The target is a DUF732 domain-containing protein from Synechococcales.

Target sequence: MKLLTIVSVGLLAASPVIGAESKLLETVKRNPAEAQALCKKFKKMNSSGKSAYSKKSTKRLATSRNLTMIDAEVFVTYVVGMYCPDVR

Starting minibinder: QNEKARRFLSFLESLQDFAARRLKKDPSSAKKLFEILQDLYKSWFGNSDPSFSLSSIDFEKFKGSSPEKASRLLLEYFGSPIKIFEEELKKQ

This is the structural model for those sequences.
């Protein structure tokens, strides 16, 4: 079990806020297959009249990715924006 | 090109109900929504980003907004991505 992600945390003073990309967006971009799989799930939900931004969808994602509800909503929004912008 | 404009418009339309609900529920959370939109705009259009700061956004305009009004306001704050893509279409 490894928590190596700490890396650059000690360099927090280096990045200008304006130029920094969200860590959640970076995660979405680095994992396109996972994002596309989520898009398939969202489209299936839309087919049955359910929103990808619903509390249930968001809570499920928050739990599985250990995110707050707000960060899960952000993650969904990035996934939709990057790969499936017609999802509702 | 044409595809980028369509994707961006579809995305803004997909957000209109969500944006209306978030702004009604907690206007302070709208700032995070616009941060997301700026990040996505940069990802789709490179360094061409809307010329505005988040502090210049009048969130009061979103109160009570219909989904259609919310979509128009989002387009207003993100410059004119439609205009940019319409100009690209004219070149092709």
């Amino acid at each position: 079990m490894k928590l190596l992600t700490i890396v650059s945390v000690g360099l927090l003073a280096a990045s200008p806020v304006i130029g920094a990309e969200s860590k959640l967006l970076e995660t979405v971009k680095r994992n396109p297959a996972e994002a596309q799989a989520l898009c398939k799930k969202f489209k299936k939900m839309n087919s049955s009249g359910k929103s990808a931004y619903s509390k249930k969808s968001t809570k499920r994602l928050a739990t599985s990715r250990n995110l707050t509800m707000i960060d899960a909503e952000v993650f969904v929004t990035y996934v939709v924006g990057m790969y499936c912008p017609d999802v509702r | 090109q044409n595809e980028k404009a369509r994707r961006f418009l579809s995305f803004l339309e997909s957000l209109q109900d969500f944006a209306a609900r978030r702004l009604k529920k907690d206007p302070s959370s709208a700032k995070k929504l616009f941060e997301i939109l700026q990040d996505l705009y940069k990802s789709w259009f490179g360094n061409s980003d809307p010329s505005f700061s988040l502090s210049s956004i009048d969130f009061e305009k979103f109160k009570g907004s219909s989904p259609e009004k919310a979509s128009r306001l989002l387009l207003e704050y993100f410059g004119s991505p439609i205009k940019i893509f319409e100009e690209e279409l004219k070149k092709q």

All structures and binding effects here come from computation, not from experiment.

## Mutant 1: Ser14Ile and Phe18Trp

Q: On the binder's first helix, Ser14 hydrogen-bonds to the backbone of target Val87 and rests against Arg88, while Phe18 packs against target Tyr53 and Glu73. What's the verdict on Ser14Ile with Phe18Trp?

A: Unfavorable: weaker predicted binding, with no reliable pose. Both side chains grow, so either might crowd the interface.

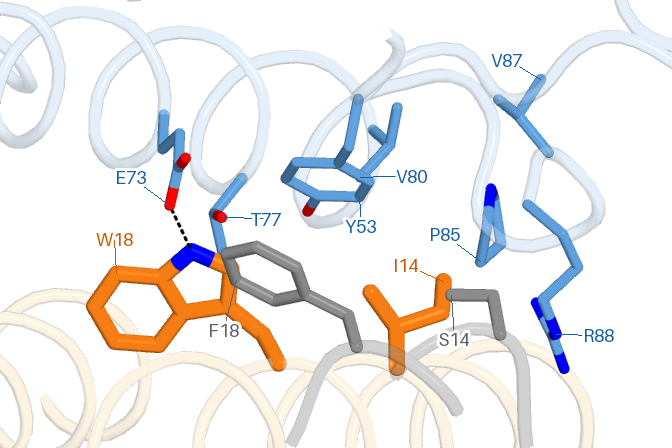
Ser14Ile and Phe18Trp near target Tyr53, Glu73, Val87 and Arg88, with old side chains gray, new ones orange and target residues blue. Dashes in these pictures mark polar contacts in a single prediction; the text follows the consensus of the predictions, so the two can differ.

## Mutant 2: Ser14Gly

Q: Ser14Gly alone removes the side chain touching target Val87 and Arg88. Is it affinity-enhancing, affinity-reducing or neutral?

A: Strongly affinity-enhancing, by prediction. Gly14 gives up the hydrogen bond and only grazes Arg88, which suggests that room matters more here than contact. This becomes the template, the design that further mutants build on.

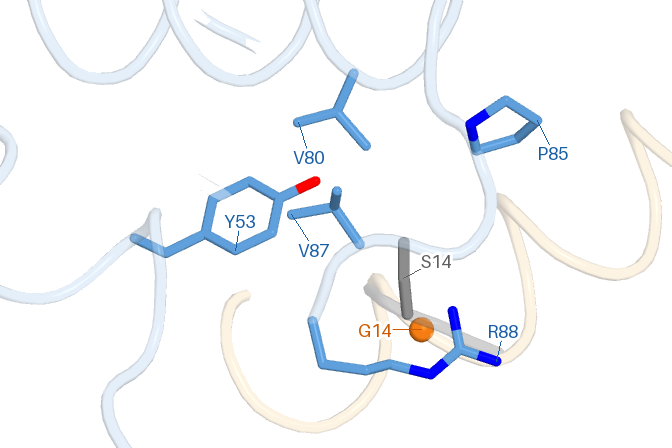
Ser14Gly beside target Val87 and Arg88.

## Mutant 3: Arg7Val and Gly14Met

Q: Arg7, early in the first helix, hydrogen-bonds to the backbone of target Tyr83 and lies against Pro85. Gly14 grazes target Arg88. With Arg7Val and Gly14Met, would binding suffer?

A: Yes, predicted binding suffers badly, and no dependable pose emerges. Methionine may overfill the space at 14, though this pair can't separate the two mutations.

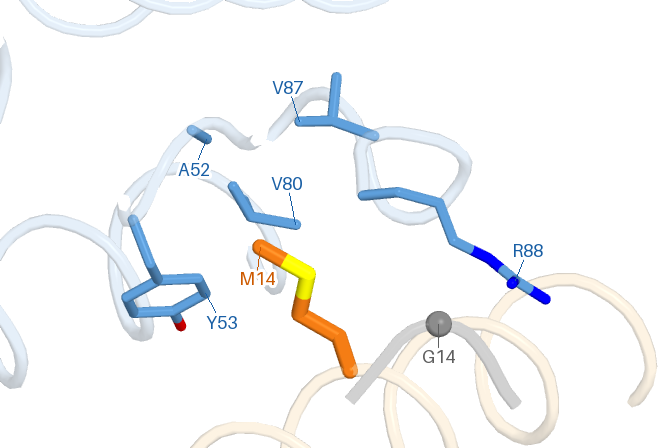
Gly14Met near target Tyr53, Val80, Val87 and Arg88.

## Mutant 4: Arg21Glu and Asp39Ala

Q: The binder's Arg21 brushes target Ser51, Tyr53 and Ser54. Asp39, on the second helix, touches target Leu25 and hydrogen-bonds to Tyr78. Do Arg21Glu and Asp39Ala raise, lower or preserve binding?

A: They preserve predicted binding. The pose shifts, the new glutamate finds no lasting partner, and Ala39 only skims Leu25 and Tyr78. The hydrogen bond appears dispensable in this pairing. The template stays.

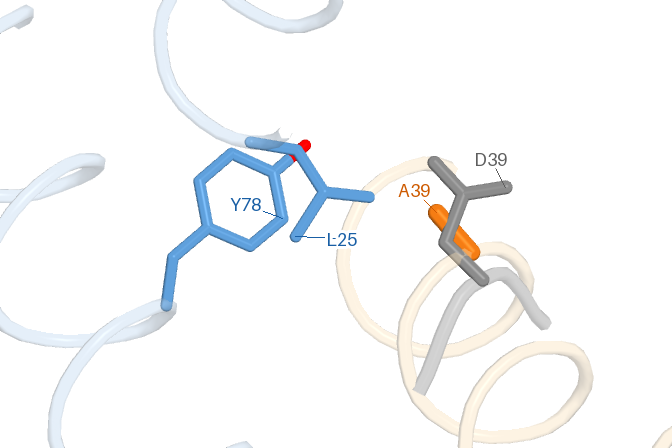
Asp39Ala beside target Leu25 and Tyr78, with the old binder overlaid on the new pose.

## Mutant 5: Gly14Trp, Lys32Arg and Trp44Phe

Q: Gly14 grazes target Arg88. On the second helix, Lys32 touches target Ile70 and forms a salt bridge with target Glu21, while Trp44 packs against target Gly81 and hydrogen-bonds to its backbone. What's the verdict on Gly14Trp, Lys32Arg and Trp44Phe?

A: Very unfavorable: much weaker predicted binding, without a trustworthy pose. Bulk at 14 is one suspect. Another is Phe44, which cannot donate tryptophan's hydrogen bond.

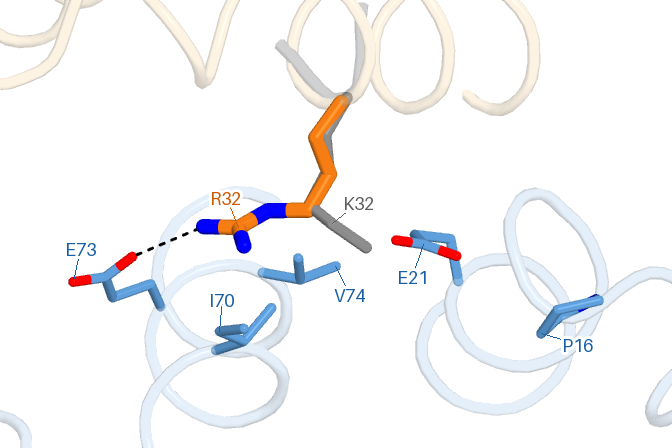
Lys32Arg near target Glu21 and Ile70.

## Mutant 6: Arg7Val

Q: Arg7 contacts target Pro85 and the backbone of Tyr83. How would you classify Arg7Val alone?

A: Neutral for predicted affinity, so the template stays. Val7 loses the hydrogen bond but still meets Pro85. The pose shifts, and binder Leu15 takes over from Phe11 against target Thr77. This points to Gly14Met as the likely problem in mutant 3.

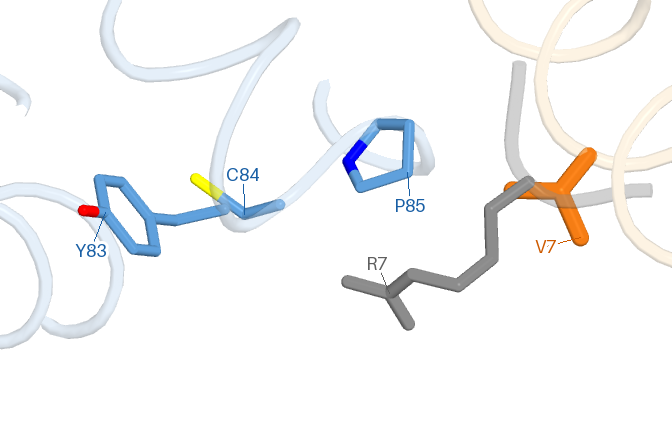
Arg7Val beside target Tyr83 and Pro85.

## Mutant 7: Phe11Trp

Q: Phe11, on the first helix, nestles against target Thr77, Val80, Gly81 and Pro85. Would binding suffer with Phe11Trp?

A: Yes, predicted binding falls sharply, and the pose is uncertain. Glycine's missing side chain probably leaves a hollow in the target that fits a phenyl ring but not the larger indole.

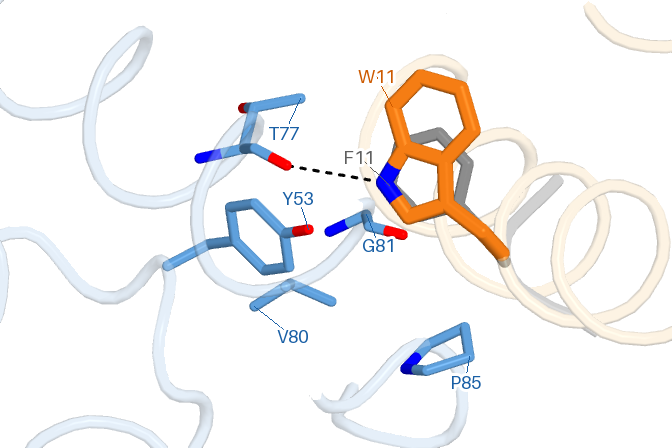
Phe11Trp among target Thr77, Val80, Gly81 and Pro85.

## Mutant 8: Gly14Trp

Q: Consider Gly14Trp alone, where the template just brushes target Arg88. Does it raise, lower or preserve binding?

A: It lowers predicted binding greatly, leaving no convincing pose. Crowding is the likely cause. This mutation could account for mutant 5 by itself, so the other two there remain unjudged.

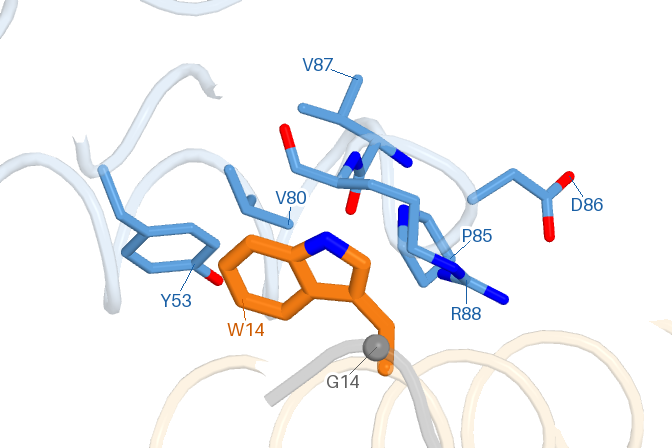
Gly14Trp near target Val80, Val87 and Arg88, with the mutant overlaid on the earlier pose.

## Mutant 9: Arg7Asn and Phe11Met

Q: Arg7 reaches target Tyr83 and Pro85, and Phe11 sits among target Thr77, Val80, Gly81 and Pro85. What's the verdict on Arg7Asn with Phe11Met?

A: Very unfavorable: far weaker predicted binding and no settled pose. Since position 7 tolerates valine, suspicion leans toward Met11, which is hydrophobic but lacks a flat, rigid ring. Neither mutation is isolated, however.

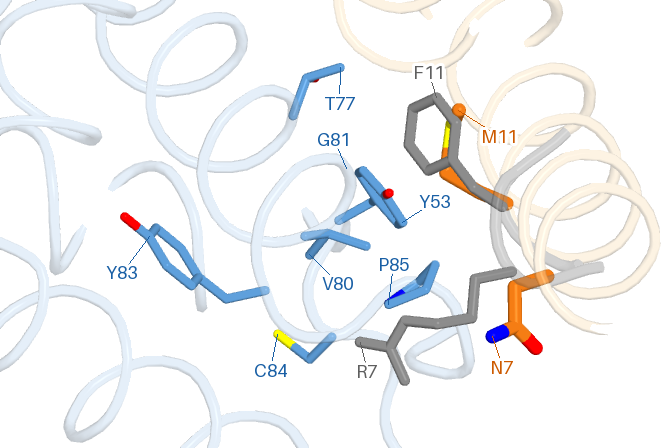
Phe11Met and Arg7Asn near target Thr77, Gly81, Tyr83 and Pro85.

## Mutant 10: Arg22Ile

Q: Arg22, on the first helix, forms a salt bridge with target Glu73. Is Arg22Ile affinity-enhancing, affinity-reducing or neutral?

A: Affinity-reducing, as modelled. Ile22 still touches Glu73 but cannot pair with its charge, which probably explains the drop. Elsewhere, binder Leu15 gains contact with target Thr77, and binder Ser43 leaves target Met82.

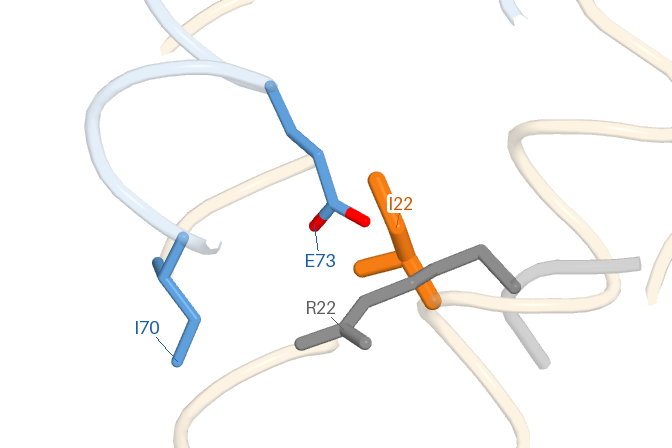
Arg22Ile near target Ile70 and Glu73.

## Mutant 11: Phe11Arg

Q: If Phe11Arg replaced the ring lying against target Thr77, Val80, Gly81 and Pro85, would binding suffer?

A: Yes, severely, according to the prediction, and no credible pose remains. This largely nonpolar patch likely offers nothing to offset burying a charge.

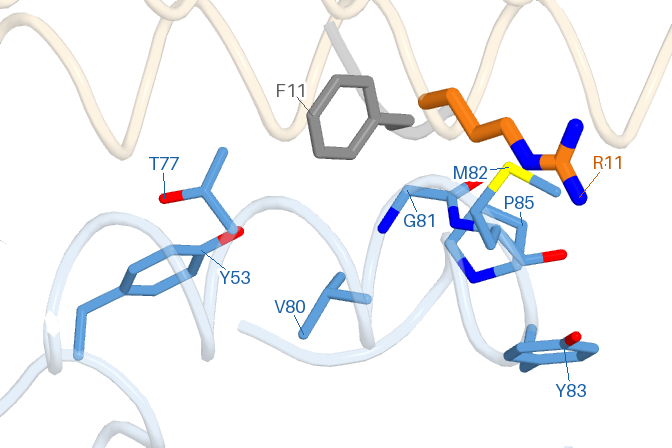
Phe11Arg near target Thr77, Val80, Gly81 and Pro85, with the mutant overlaid on the earlier pose.

## Mutant 12: Glu35Gln and Phe52Asp

Q: Glu35, on the second helix, touches target Ile18 and sits near the like-charged target Glu21. Phe52, in a binder loop, has no stable target contact. Do Glu35Gln and Phe52Asp raise, lower or preserve binding?

A: They raise predicted binding, giving a new template. Gln35 only brushes target Val17, Asp52 stays off the interface, and binder Lys32 loses its contacts with target Glu21 and Ile70. Relief of charge repulsion is plausible, but neither mutation is tested alone.

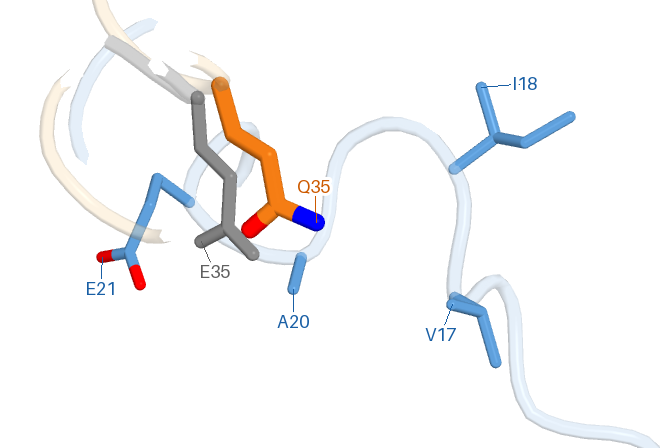
Glu35Gln near target Val17, Ile18 and Glu21.

## Mutant 13: Phe11His and Glu13Gln

Q: Phe11 packs against target Thr77, Val80, Gly81 and Pro85, with a backbone-to-backbone hydrogen bond to Pro85. Nearby, Glu13 lightly touches target Arg88. What's the verdict on Phe11His with Glu13Gln?

A: Very unfavorable: much weaker predicted binding, with the pose unresolved. Histidine's smaller, polar ring is probably a poor substitute, though losing the charge at 13 may contribute.

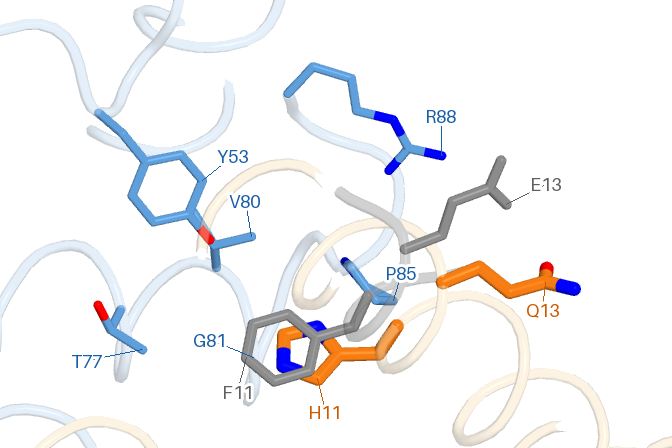
Phe11His and Glu13Gln near target Thr77, Gly81, Pro85 and Arg88, with the mutant overlaid on the earlier pose.

## Mutant 14: Ile36Ala, Trp44Tyr and Lys61Tyr

Q: On the second helix, Ile36 touches target Glu21, Val74 and Tyr78. Trp44 contacts target Gly81 and Pro85, hydrogen-bonding to the Gly81 backbone. Lys61, in a loop, has no regular target partner. How would you classify Ile36Ala, Trp44Tyr and Lys61Tyr together?

A: Affinity-enhancing in the prediction, and the template takes all three. Ala36 touches only Tyr78, Tyr44 keeps the Gly81 packing and hydrogen bond, and Tyr61 stays clear.

Binder Ser10 gains a hydrogen bond to the backbone of target Pro85, and binder Arg22 and Ser29 reach target Ile70. Binder Ser43 loses target Lys29 and Met82. Smaller side chains may let the helices settle better, but no single mutation can take the credit.

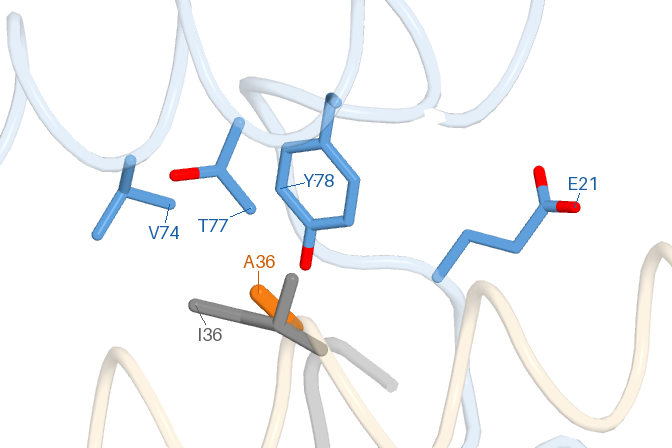
Ile36Ala near target Glu21, Val74 and Tyr78.

## Mutant 15: Ser29Lys and Lys69Glu

Q: Ser29, on the second helix, rests against target Ile70. Lys69, on the third, makes no lasting target contact. Would binding suffer with Ser29Lys and Lys69Glu?

A: Yes, predicted binding weakens. Lys29 still meets Ile70 and Glu69 remains off the interface, so the contacts don't explain the loss.

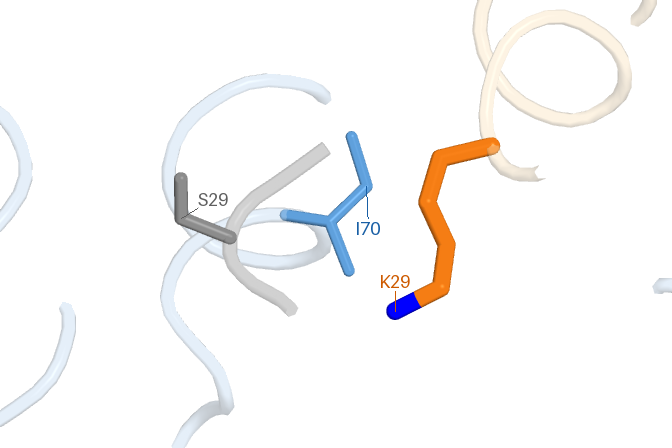
Ser29Lys beside target Ile70, with the old binder overlaid on the new pose.

## Mutant 16: Ser10Ala, Leu15Phe and Ser29Lys

Q: Ser10 hydrogen-bonds with target Pro85, Asp86 and Arg88. Leu15 packs against target Tyr53 and Thr77, and Ser29 against target Ile70. Do Ser10Ala, Leu15Phe and Ser29Lys raise, lower or preserve binding?

A: They preserve predicted binding, in a shifted pose. Ala10 rests on Pro85 and keeps only the backbone hydrogen bond to Arg88. Phe15 holds Thr77 but loses Tyr53, while Lys29 adds a salt bridge to target Glu73. Gains and losses may cancel, and the template stays.

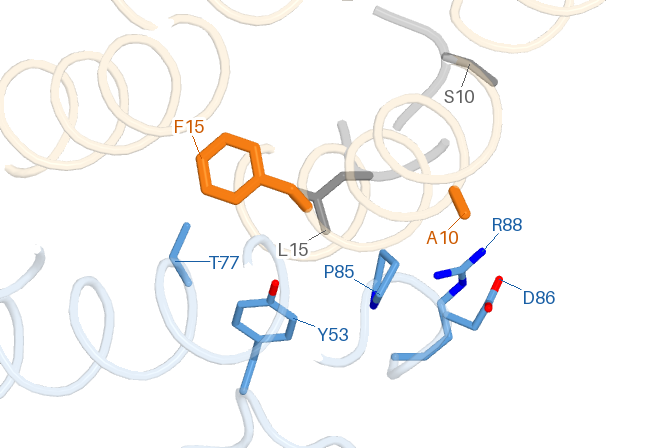
Ser10Ala and Leu15Phe near target Tyr53, Thr77, Pro85, Asp86 and Arg88, with the old binder overlaid on the new pose.

## What this target wants

The best design is mutant 14, carrying Ser14Gly, Glu35Gln, Ile36Ala, Trp44Tyr, Phe52Asp and Lys61Tyr. Its interface is modelled with confidence, and its predicted binding is far stronger than the starting design's.

Final sequence: QNEKARRFLSFLEGLQDFAARRLKKDPSSAKKLFQALQDLYKSYFGNSDPSDSLSSIDFEYFKGSSPEKASRLLLEYFGSPIKIFEEELKKQ

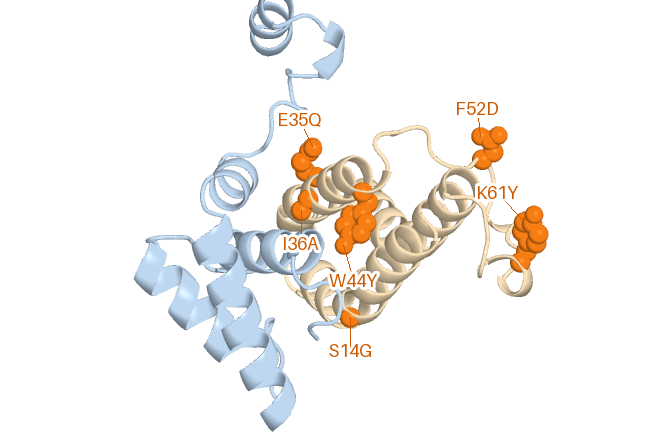
The final complex, with the target pale blue, the binder pale orange and side chains that differ from the start as orange spheres.

On the first helix, the predictions favor phenylalanine at 11, against target Thr77, Val80, Gly81 and Pro85, and glycine at 14. They also favor a positive side chain at 22, where arginine pairs with target Glu73. Binder Leu15 and Phe18 cover target Tyr53, while Ser10 and Glu13 make polar contacts with the target's tail. Position 7 accepts valine as well as arginine.

On the second helix, the best design sets Ala36 and Leu40 against target Tyr78, pairs Lys32 with target Asp71, and places a hydrogen-bonding aromatic at 44 against target Gly81. A small residue at 36, tyrosine at 44 and a neutral residue at 35 are favored only as parts of combinations.

Above all, the predictions argue against adding bulk at 14, replacing the phenyl ring at 11, or trading the salt bridge at 22 for a hydrophobic contact.